Designing a minibinder against a DUF6922 domain-containing protein

The target is a DUF6922 domain-containing protein from the bacterial candidate phyla, and the sequence used here may be just one domain of it.

Target sequence: MKKKKMSLPQNNAAQFRHLFWFLNAGKLDVSQDKNLIIHQVLSHGSMDDVRRLFQMYGQPTIRREFKKPKPGLYYPSILNFVQYLLGVKKLDKKKYLKKIYAAPLRNFRR

Starting binder, 76 residues: NSKKSLLELAREVLRKLKEQGANTIEEFNKVMDEVKSENPGLTEEEKEKLHQIGAKIFVLELGTDEQIEKLVKKYE

Predicted complex (target, then binder):
Amino acid sequence: MKKKKMSLPQNNAAQFRHLFWFLNAGKLDVSQDKNLIIHQVLSHGSMDDVRRLFQMYGQPTIRREFKKPKPGLYYPSILNFVQYLLGVKKLDKKKYLKKIYAAPLRNFRR
Amino acid sequence: NSKKSLLELAREVLRKLKEQGANTIEEFNKVMDEVKSENPGLTEEEKEKLHQIGAKIFVLELGTDEQIEKLVKKYE
Repeated sequence: MKKKKMSLPQNNAAQFRHLFWFLNAGKLDVSQDKNLIIHQVLSHGSMDDVRRLFQMYGQPTIRREFKKPKPGLYYPSILNFVQYLLGVKKLDKKKYLKKIYAAPLRNFRR
Repeated sequence: NSKKSLLELAREVLRKLKEQGANTIEEFNKVMDEVKSENPGLTEEEKEKLHQIGAKIFVLELGTDEQIEKLVKKYE
């Protein structure tokens, strides 16, 4: 049997519990849900949450999952920061931005 | 050499992040803007490299000369 192996992932996922109000956080699996966890922490987490994310997955995994977009999560300033953090220059930003920012904002430059 | 190296600039970013107690993206961006404005001779490529280096210093909380040197080496 067995085994609930989420191998203590509840302890690790518990540190992000405040970011998963839309789910039953007890069902998060660190491995199977890594794309969801990574995007939610990058888009809505504090810097301490992001640091814990890097400890959990490491930069290569975070970068790879970030490049698989999840729509409607990011404010523009946060997306820009994450692009620098992960060294991702080319990105279809509309696949990441919150809906109100998904179109070009020509009239509000500077 | 009157132009600061990428390593010297990265050390300056670290020093400013610590001095200002930067803990938010907005505070980080302020530090980056200050360093870039104080170094107007940087190319756009150099500014981008420095911004990526700065973001990693900030998130990974790098604090030693050896850590900064190792990071910068990846961008040279």

The site is mostly helical. Its nonpolar and aromatic surface includes the target's Met47, Val50, Phe54, Ile78, Phe81, Tyr84 and Leu85. Arg51 adds a positive charge, and Gly87 and Lys89 lie in a loop. The starting binder meets this site mainly with its second and third helices.

All structures and binding outcomes here are computed from models of the complex, and none is measured. Each variant is built on and compared with the reference, meaning the best design so far. Mutations always refer to the binder.

1. Does F58E compromise recognition of the target? Yes, predicted recognition is severely compromised. Phe58, in helix 3, rests against the target's Met47 and Phe81 and hydrogen bonds to Arg51 through its backbone. Glutamate keeps that bond and the Met47 contact and adds a salt bridge to Arg51, but no longer reaches Phe81. The binder's Ala55 and Leu60 also lose touch with the target's Phe81 and Phe54, respectively. An ion pair seems a poor exchange for nonpolar packing here.

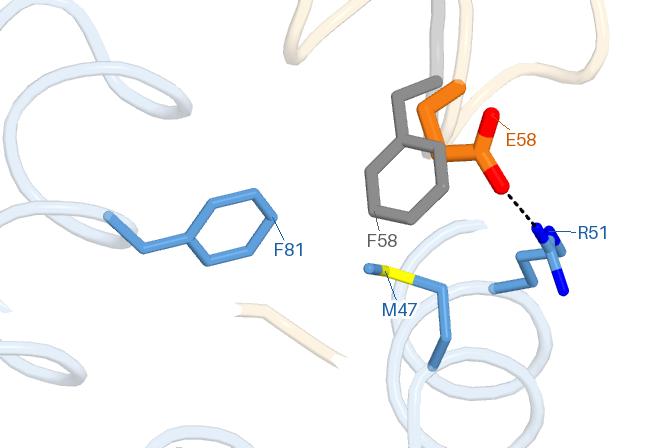
F58E beside the target's Met47, Arg51 and Phe81, with the old side chain in gray, the new one in orange and target residues in blue. In every panel, a dashed line is a polar contact in that particular model; a bond that most other predictions lack is treated as absent in the text.

2. Is the I25V variant predicted to bind the target more strongly? Yes, it appears to bind much more strongly, and it becomes the reference. In helix 2, valine contacts the target's Ile78 and Phe81 just as isoleucine does, while the binder's Ala55 loses its contact with Phe81. A side chain one carbon smaller may fit more comfortably, but the contacts do not explain so large a gain.

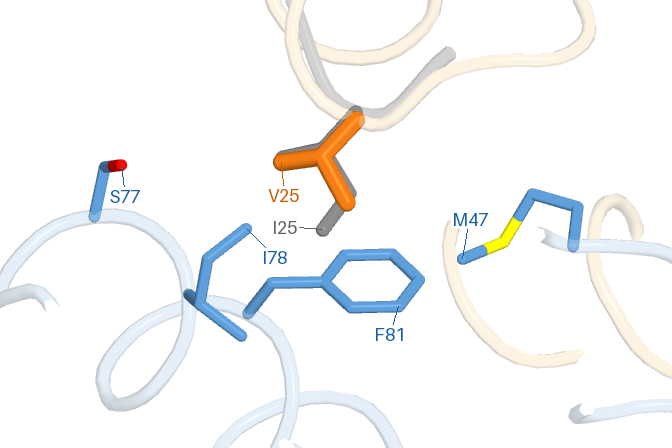
I25V with the target's Met47, Ser77, Ile78 and Phe81.

3. How would you characterise the impact of A55I with E61I on the bound state? The modelled bound state is greatly destabilised, and no reliable pose emerges. In the reference, Ala55 of helix 3 lies against the target's Tyr84 and Leu85, and the loop residue Glu61 forms a salt bridge with the target's Arg51. Crowding at 55 and loss of charge at 61 are both plausible causes, and this variant cannot separate them.

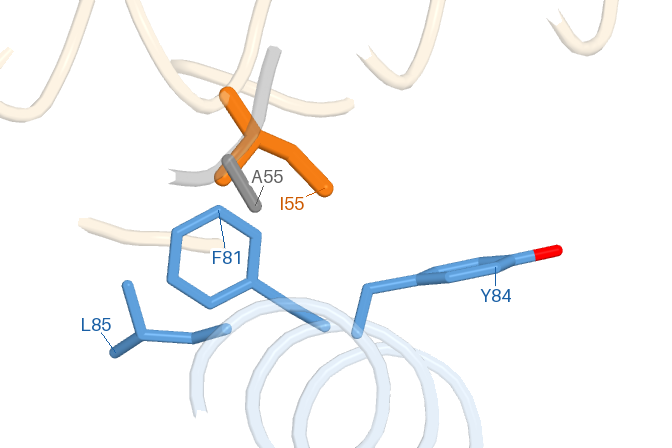
A55I with the target's Phe81, Tyr84 and Leu85.

4. What verdict would you give A55L with K56Y for binding the target? Very unfavourable; predicted binding falls steeply, leaving the binder without a dependable placement. The pair puts bulk where Ala55 meets the target's Tyr84 and Leu85, and replaces the neighbouring lysine, which hydrogen bonds to the Leu85 backbone. Either change could keep helix 3 from seating.

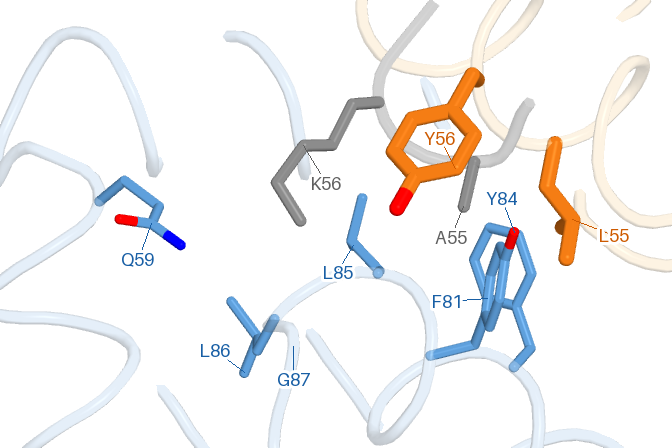
A55L and K56Y near the target's Phe81, Tyr84, Leu85 and Gly87.

5. Does V59E do anything to binding at all? Yes, it weakens predicted binding drastically, and the model settles on no convincing pose. Val59, in helix 3, nestles among the target's Phe54, Phe81 and Leu85, with its backbone hydrogen bonded to Arg51. Burying a carboxylate among those nonpolar side chains is probably too costly, even with an arginine nearby.

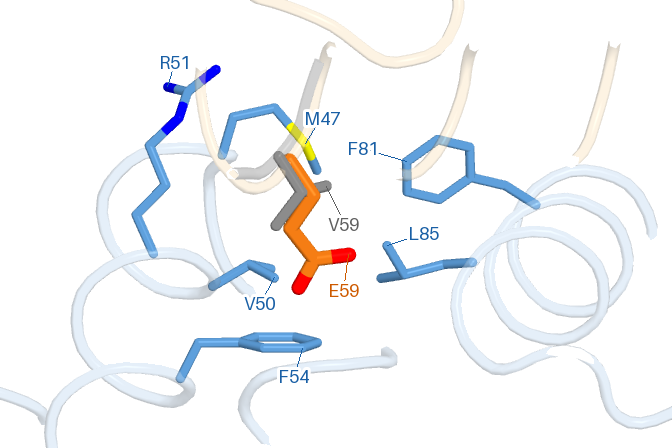
V59E, laid onto the earlier design's pose, among the target's Arg51, Phe54, Phe81 and Leu85.

6. Could N23L cost the binder some of its grip on the target? Yes, the predicted grip loosens a great deal. In the reference, the loop residue Asn23 hydrogen bonds to the target's Arg51. Leucine's side chain cannot accept that bond and only grazes Met47. The binder's Ala55 regains the target's Phe81, but Val59 loses Phe54. The missing polar link is a likely cause.

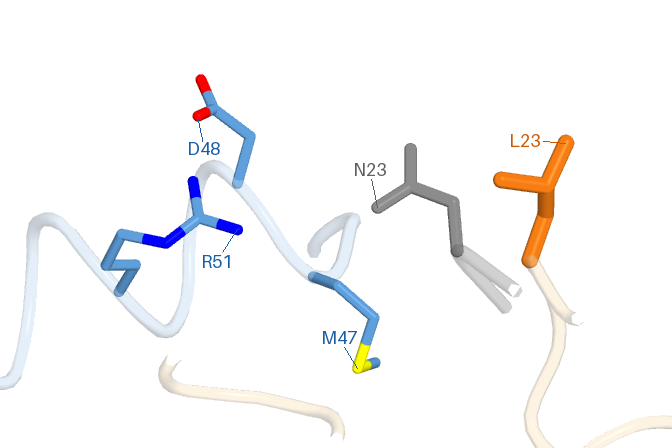
N23L with the target's Met47, Asp48 and Arg51.

7. Does T24V with E61Q compromise recognition of the target? Yes, computed recognition suffers badly. Loop position 24 makes no lasting target contact as either residue. Gln61 still lies against the target's Arg51 but, being neutral, forms no salt bridge. Added contacts from the binder's Ala55 to Phe81 and Val59 to Val50 do not compensate. The lost charge is the visible suspect, though T24V could also disturb the binder's own loop.

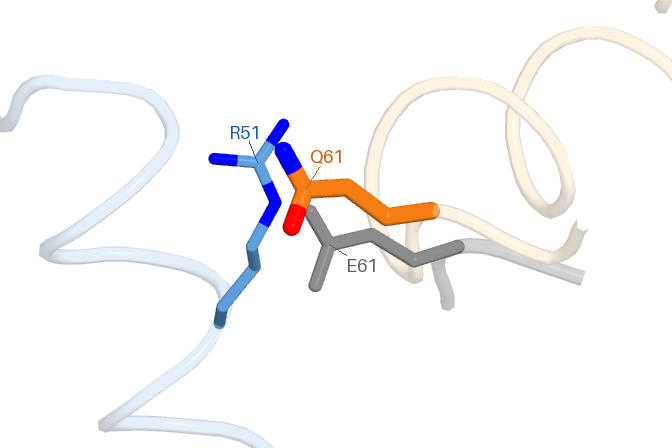
E61Q beside the target's Arg51.

8. Is the variant carrying N23K and E61D predicted to bind more strongly? No, it appears to bind more weakly. Lys23 gives up the hydrogen bond to the target's Arg51 and merely brushes Met47. Asp61, shorter than glutamate, hardly reaches Arg51 and loses the salt bridge. The binder's Phe58 also loses its backbone bond to that arginine, while Ala55 gains Phe81 and Val59 trades Phe54 for Val50. The polar network around Arg51 seems to loosen, though neither mutation can be blamed alone.

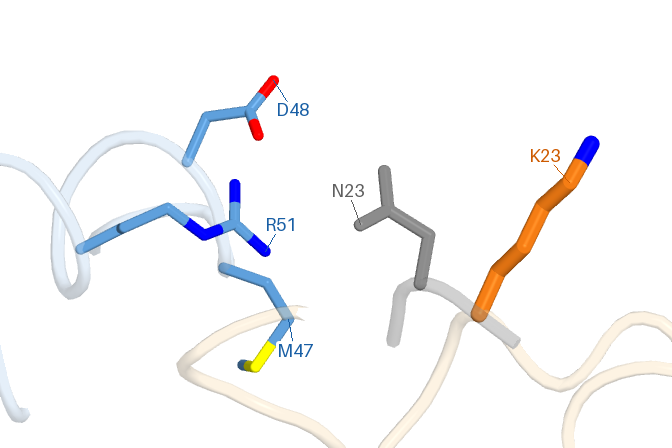
N23K with the target's Met47, Asp48 and Arg51.

9. How would you characterise the impact of A55T on the bound state? The predicted bound state is strongly destabilised. Threonine keeps alanine's contacts with the target's Tyr84 and Leu85 and adds Phe81, and the binder's Glu48 gains a hydrogen bond to Tyr84. However, the binder's Val59 and Leu60 both come away from the target's Phe54. Extra bulk at 55 may shift helix 3, a reading that also fits the isoleucine and leucine variants.

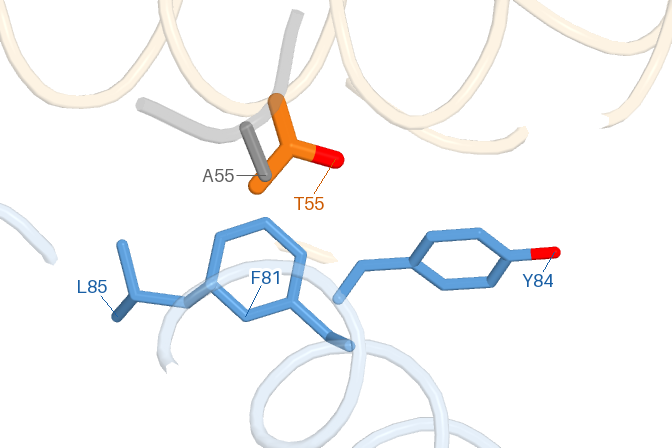
A55T with the target's Phe81, Tyr84 and Leu85.

10. What verdict would you give K70E for binding the target? Neutral; predicted binding is essentially flat, and the reference stays. Position 70, in helix 4, makes no persistent target contact with either charge, which probably explains the tolerance. The only difference at the interface is a contact between the binder's Val59 and the target's Val50.

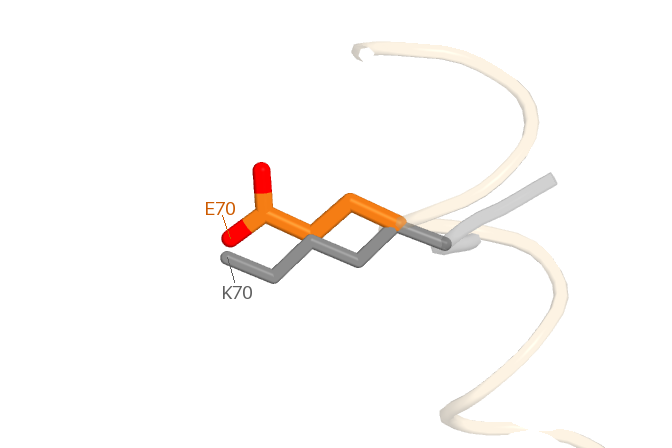
K70E, with no target residue close enough to be drawn.

11. Does V25I with F28G do anything to binding at all? Yes, it weakens predicted binding sharply, and no trustworthy pose remains. In the reference, both helix 2 residues touch the target's Phe81, and Val25 also meets Ile78. V25I restores the less favoured starting residue, but the starting design does have a defined interface, so the lost pose points to F28G. Glycine removes the aromatic ring and may also weaken the helix.

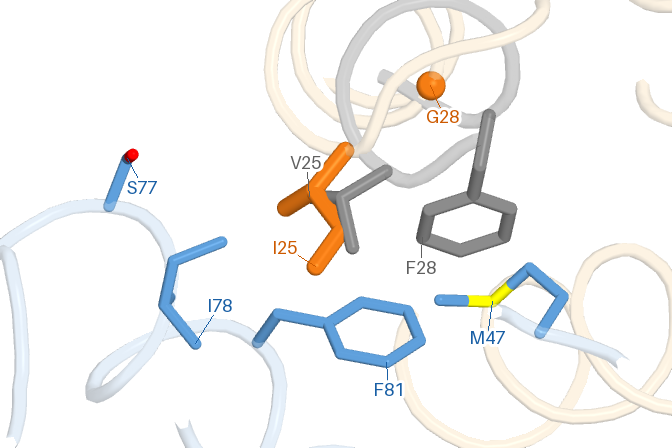
V25I and F28G with the target's Met47, Ser77, Ile78 and Phe81.

12. Could F28M cost the binder some of its grip on the target? Yes, the predicted grip loosens greatly, and the binder's position becomes uncertain. Methionine is nonpolar, but it is flexible and lacks the flat ring that Phe28 sets against the target's Phe81. Together with the glycine variant, this suggests that the ring's shape matters, for the interface or for the binder's own fold.

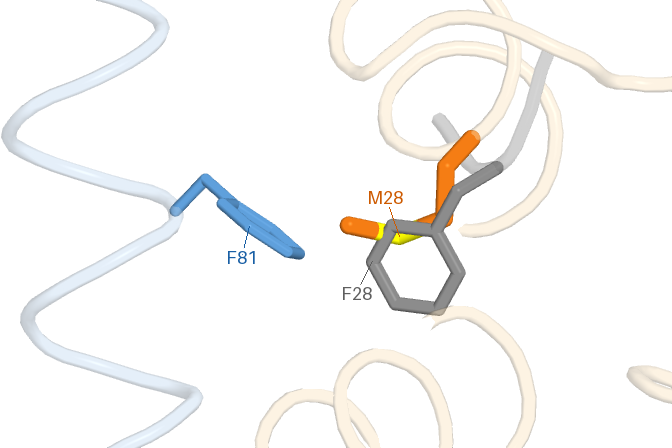
F28M beside the target's Phe81.

13. Does N23I with E48Q compromise recognition of the target? Yes, predicted recognition is far poorer. Ile23 loses the hydrogen bond to the target's Arg51 and scarcely meets Met47. In helix 3, Glu48 only skims the target's Tyr84 and Lys89, whereas glutamine rests on Tyr84 alone. The binder's Val59 and Leu60 both lose Phe54. The result resembles N23L, but a contribution from E48Q cannot be excluded.

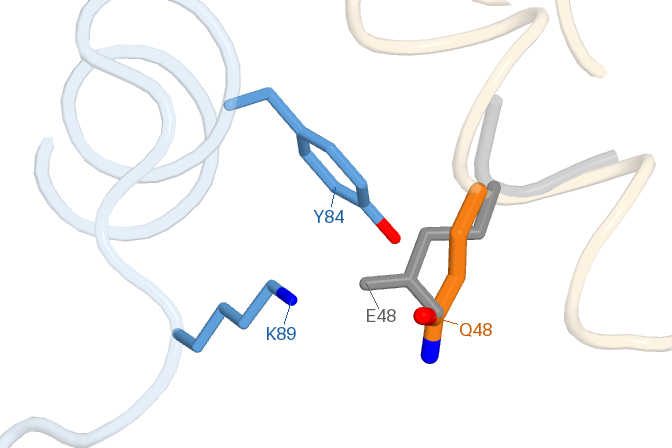
E48Q with the target's Tyr84 and Lys89.

14. Is the Q52H variant predicted to bind the target more strongly? No, it appears to bind much more weakly. Gln52, in helix 3, lies against the target's Tyr84. Histidine instead hydrogen bonds to the Tyr84 backbone and touches Gly87, while the binder's Lys56 loses its bond to the Leu85 backbone. The rigid ring may disturb this edge of the interface more than its new bond repays.

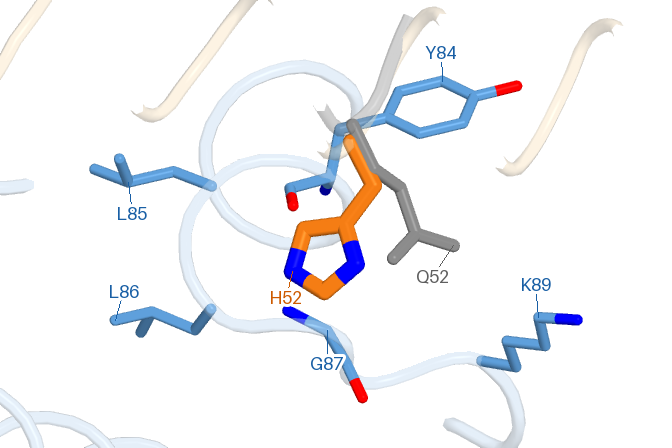
Q52H near the target's Tyr84, Leu85, Gly87 and Lys89.

15. How would you characterise the impact of K56L on the bound state? The modelled bound state is destabilised. Leucine replaces lysine's hydrogen bond to the target's Leu85 backbone with a nonpolar contact to the same residue. The binder's Ala55 swaps Tyr84 for Phe81, Val59 gains Val50, and Glu48 forms a salt bridge with Lys89. Since these additions do not rescue the variant, a side chain able to donate a hydrogen bond may suit this spot better.

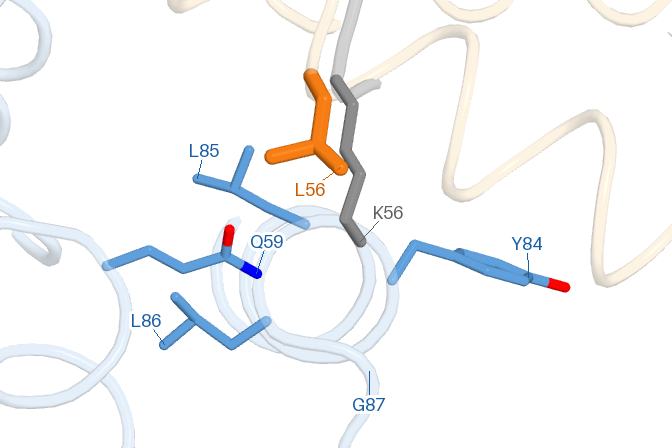
K56L near the target's Tyr84, Leu85 and Gly87.

16. What verdict would you give F58M with L60F for binding the target? Favourable; predicted binding goes up, and this variant becomes the reference. Met58 retains the contacts with the target's Met47 and Phe81 and the backbone bond to Arg51. Phe60, like leucine before it, meets the target's Phe54, now with an aromatic ring. The binder's Asn23 gains Met47, and Ala55 regains Phe81. Methionine's flexibility or phenylalanine's broader face could improve the fit, but neither is tested alone.

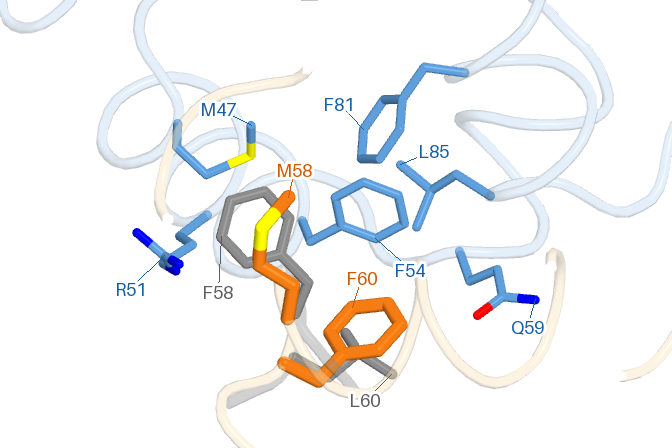
F58M and L60F with the target's Met47, Arg51, Phe54 and Phe81.

The best design overall carries I25V, F58M and L60F. It is predicted to bind far better than the starting binder, and its interface is modelled with confidence.

Final sequence: NSKKSLLELAREVLRKLKEQGANTVEEFNKVMDEVKSENPGLTEEEKEKLHQIGAKIMVFELGTDEQIEKLVKKYE

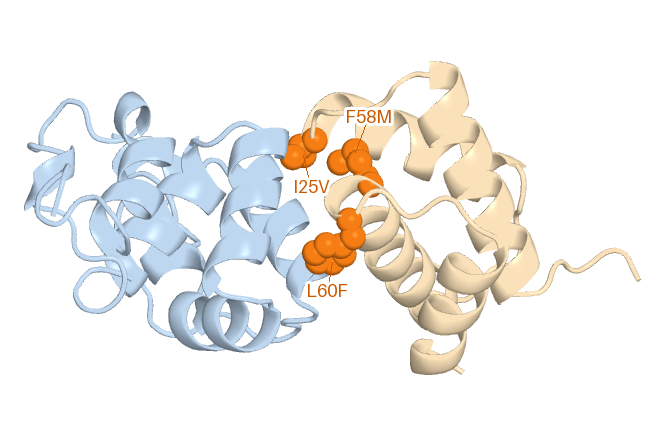
The final complex, with the target in pale blue, the binder in pale orange and the side chains that differ from the start as orange spheres.

The predictions favour a binder that covers the nonpolar surface around the target's Phe81 with closely sized side chains: valine at 25, an aromatic ring at 28, a small alanine at 55 and a nonpolar valine at 59. Position 58 suits a nonpolar residue spanning the target's Met47 and Phe81, and methionine there works well alongside phenylalanine at 60, facing Phe54.

They also favour polar partners for the target's Arg51, namely the binder's Asn23, the backbone at 58 and 59, and probably Glu61, which is only ever changed in combination. Near the target's Tyr84 and Leu85, glutamine at 52 and lysine at 56 are preferred over the replacements tried, although Lys56 only packs against Leu85 in the final model.

The changes to avoid, by these predictions, are a negative charge at 58 or 59, added bulk at 55, loss of the ring at 28 and loss of the hydrogen bond at 23. A new salt bridge or hydrogen bond is no guarantee of better predicted binding when existing contacts give way.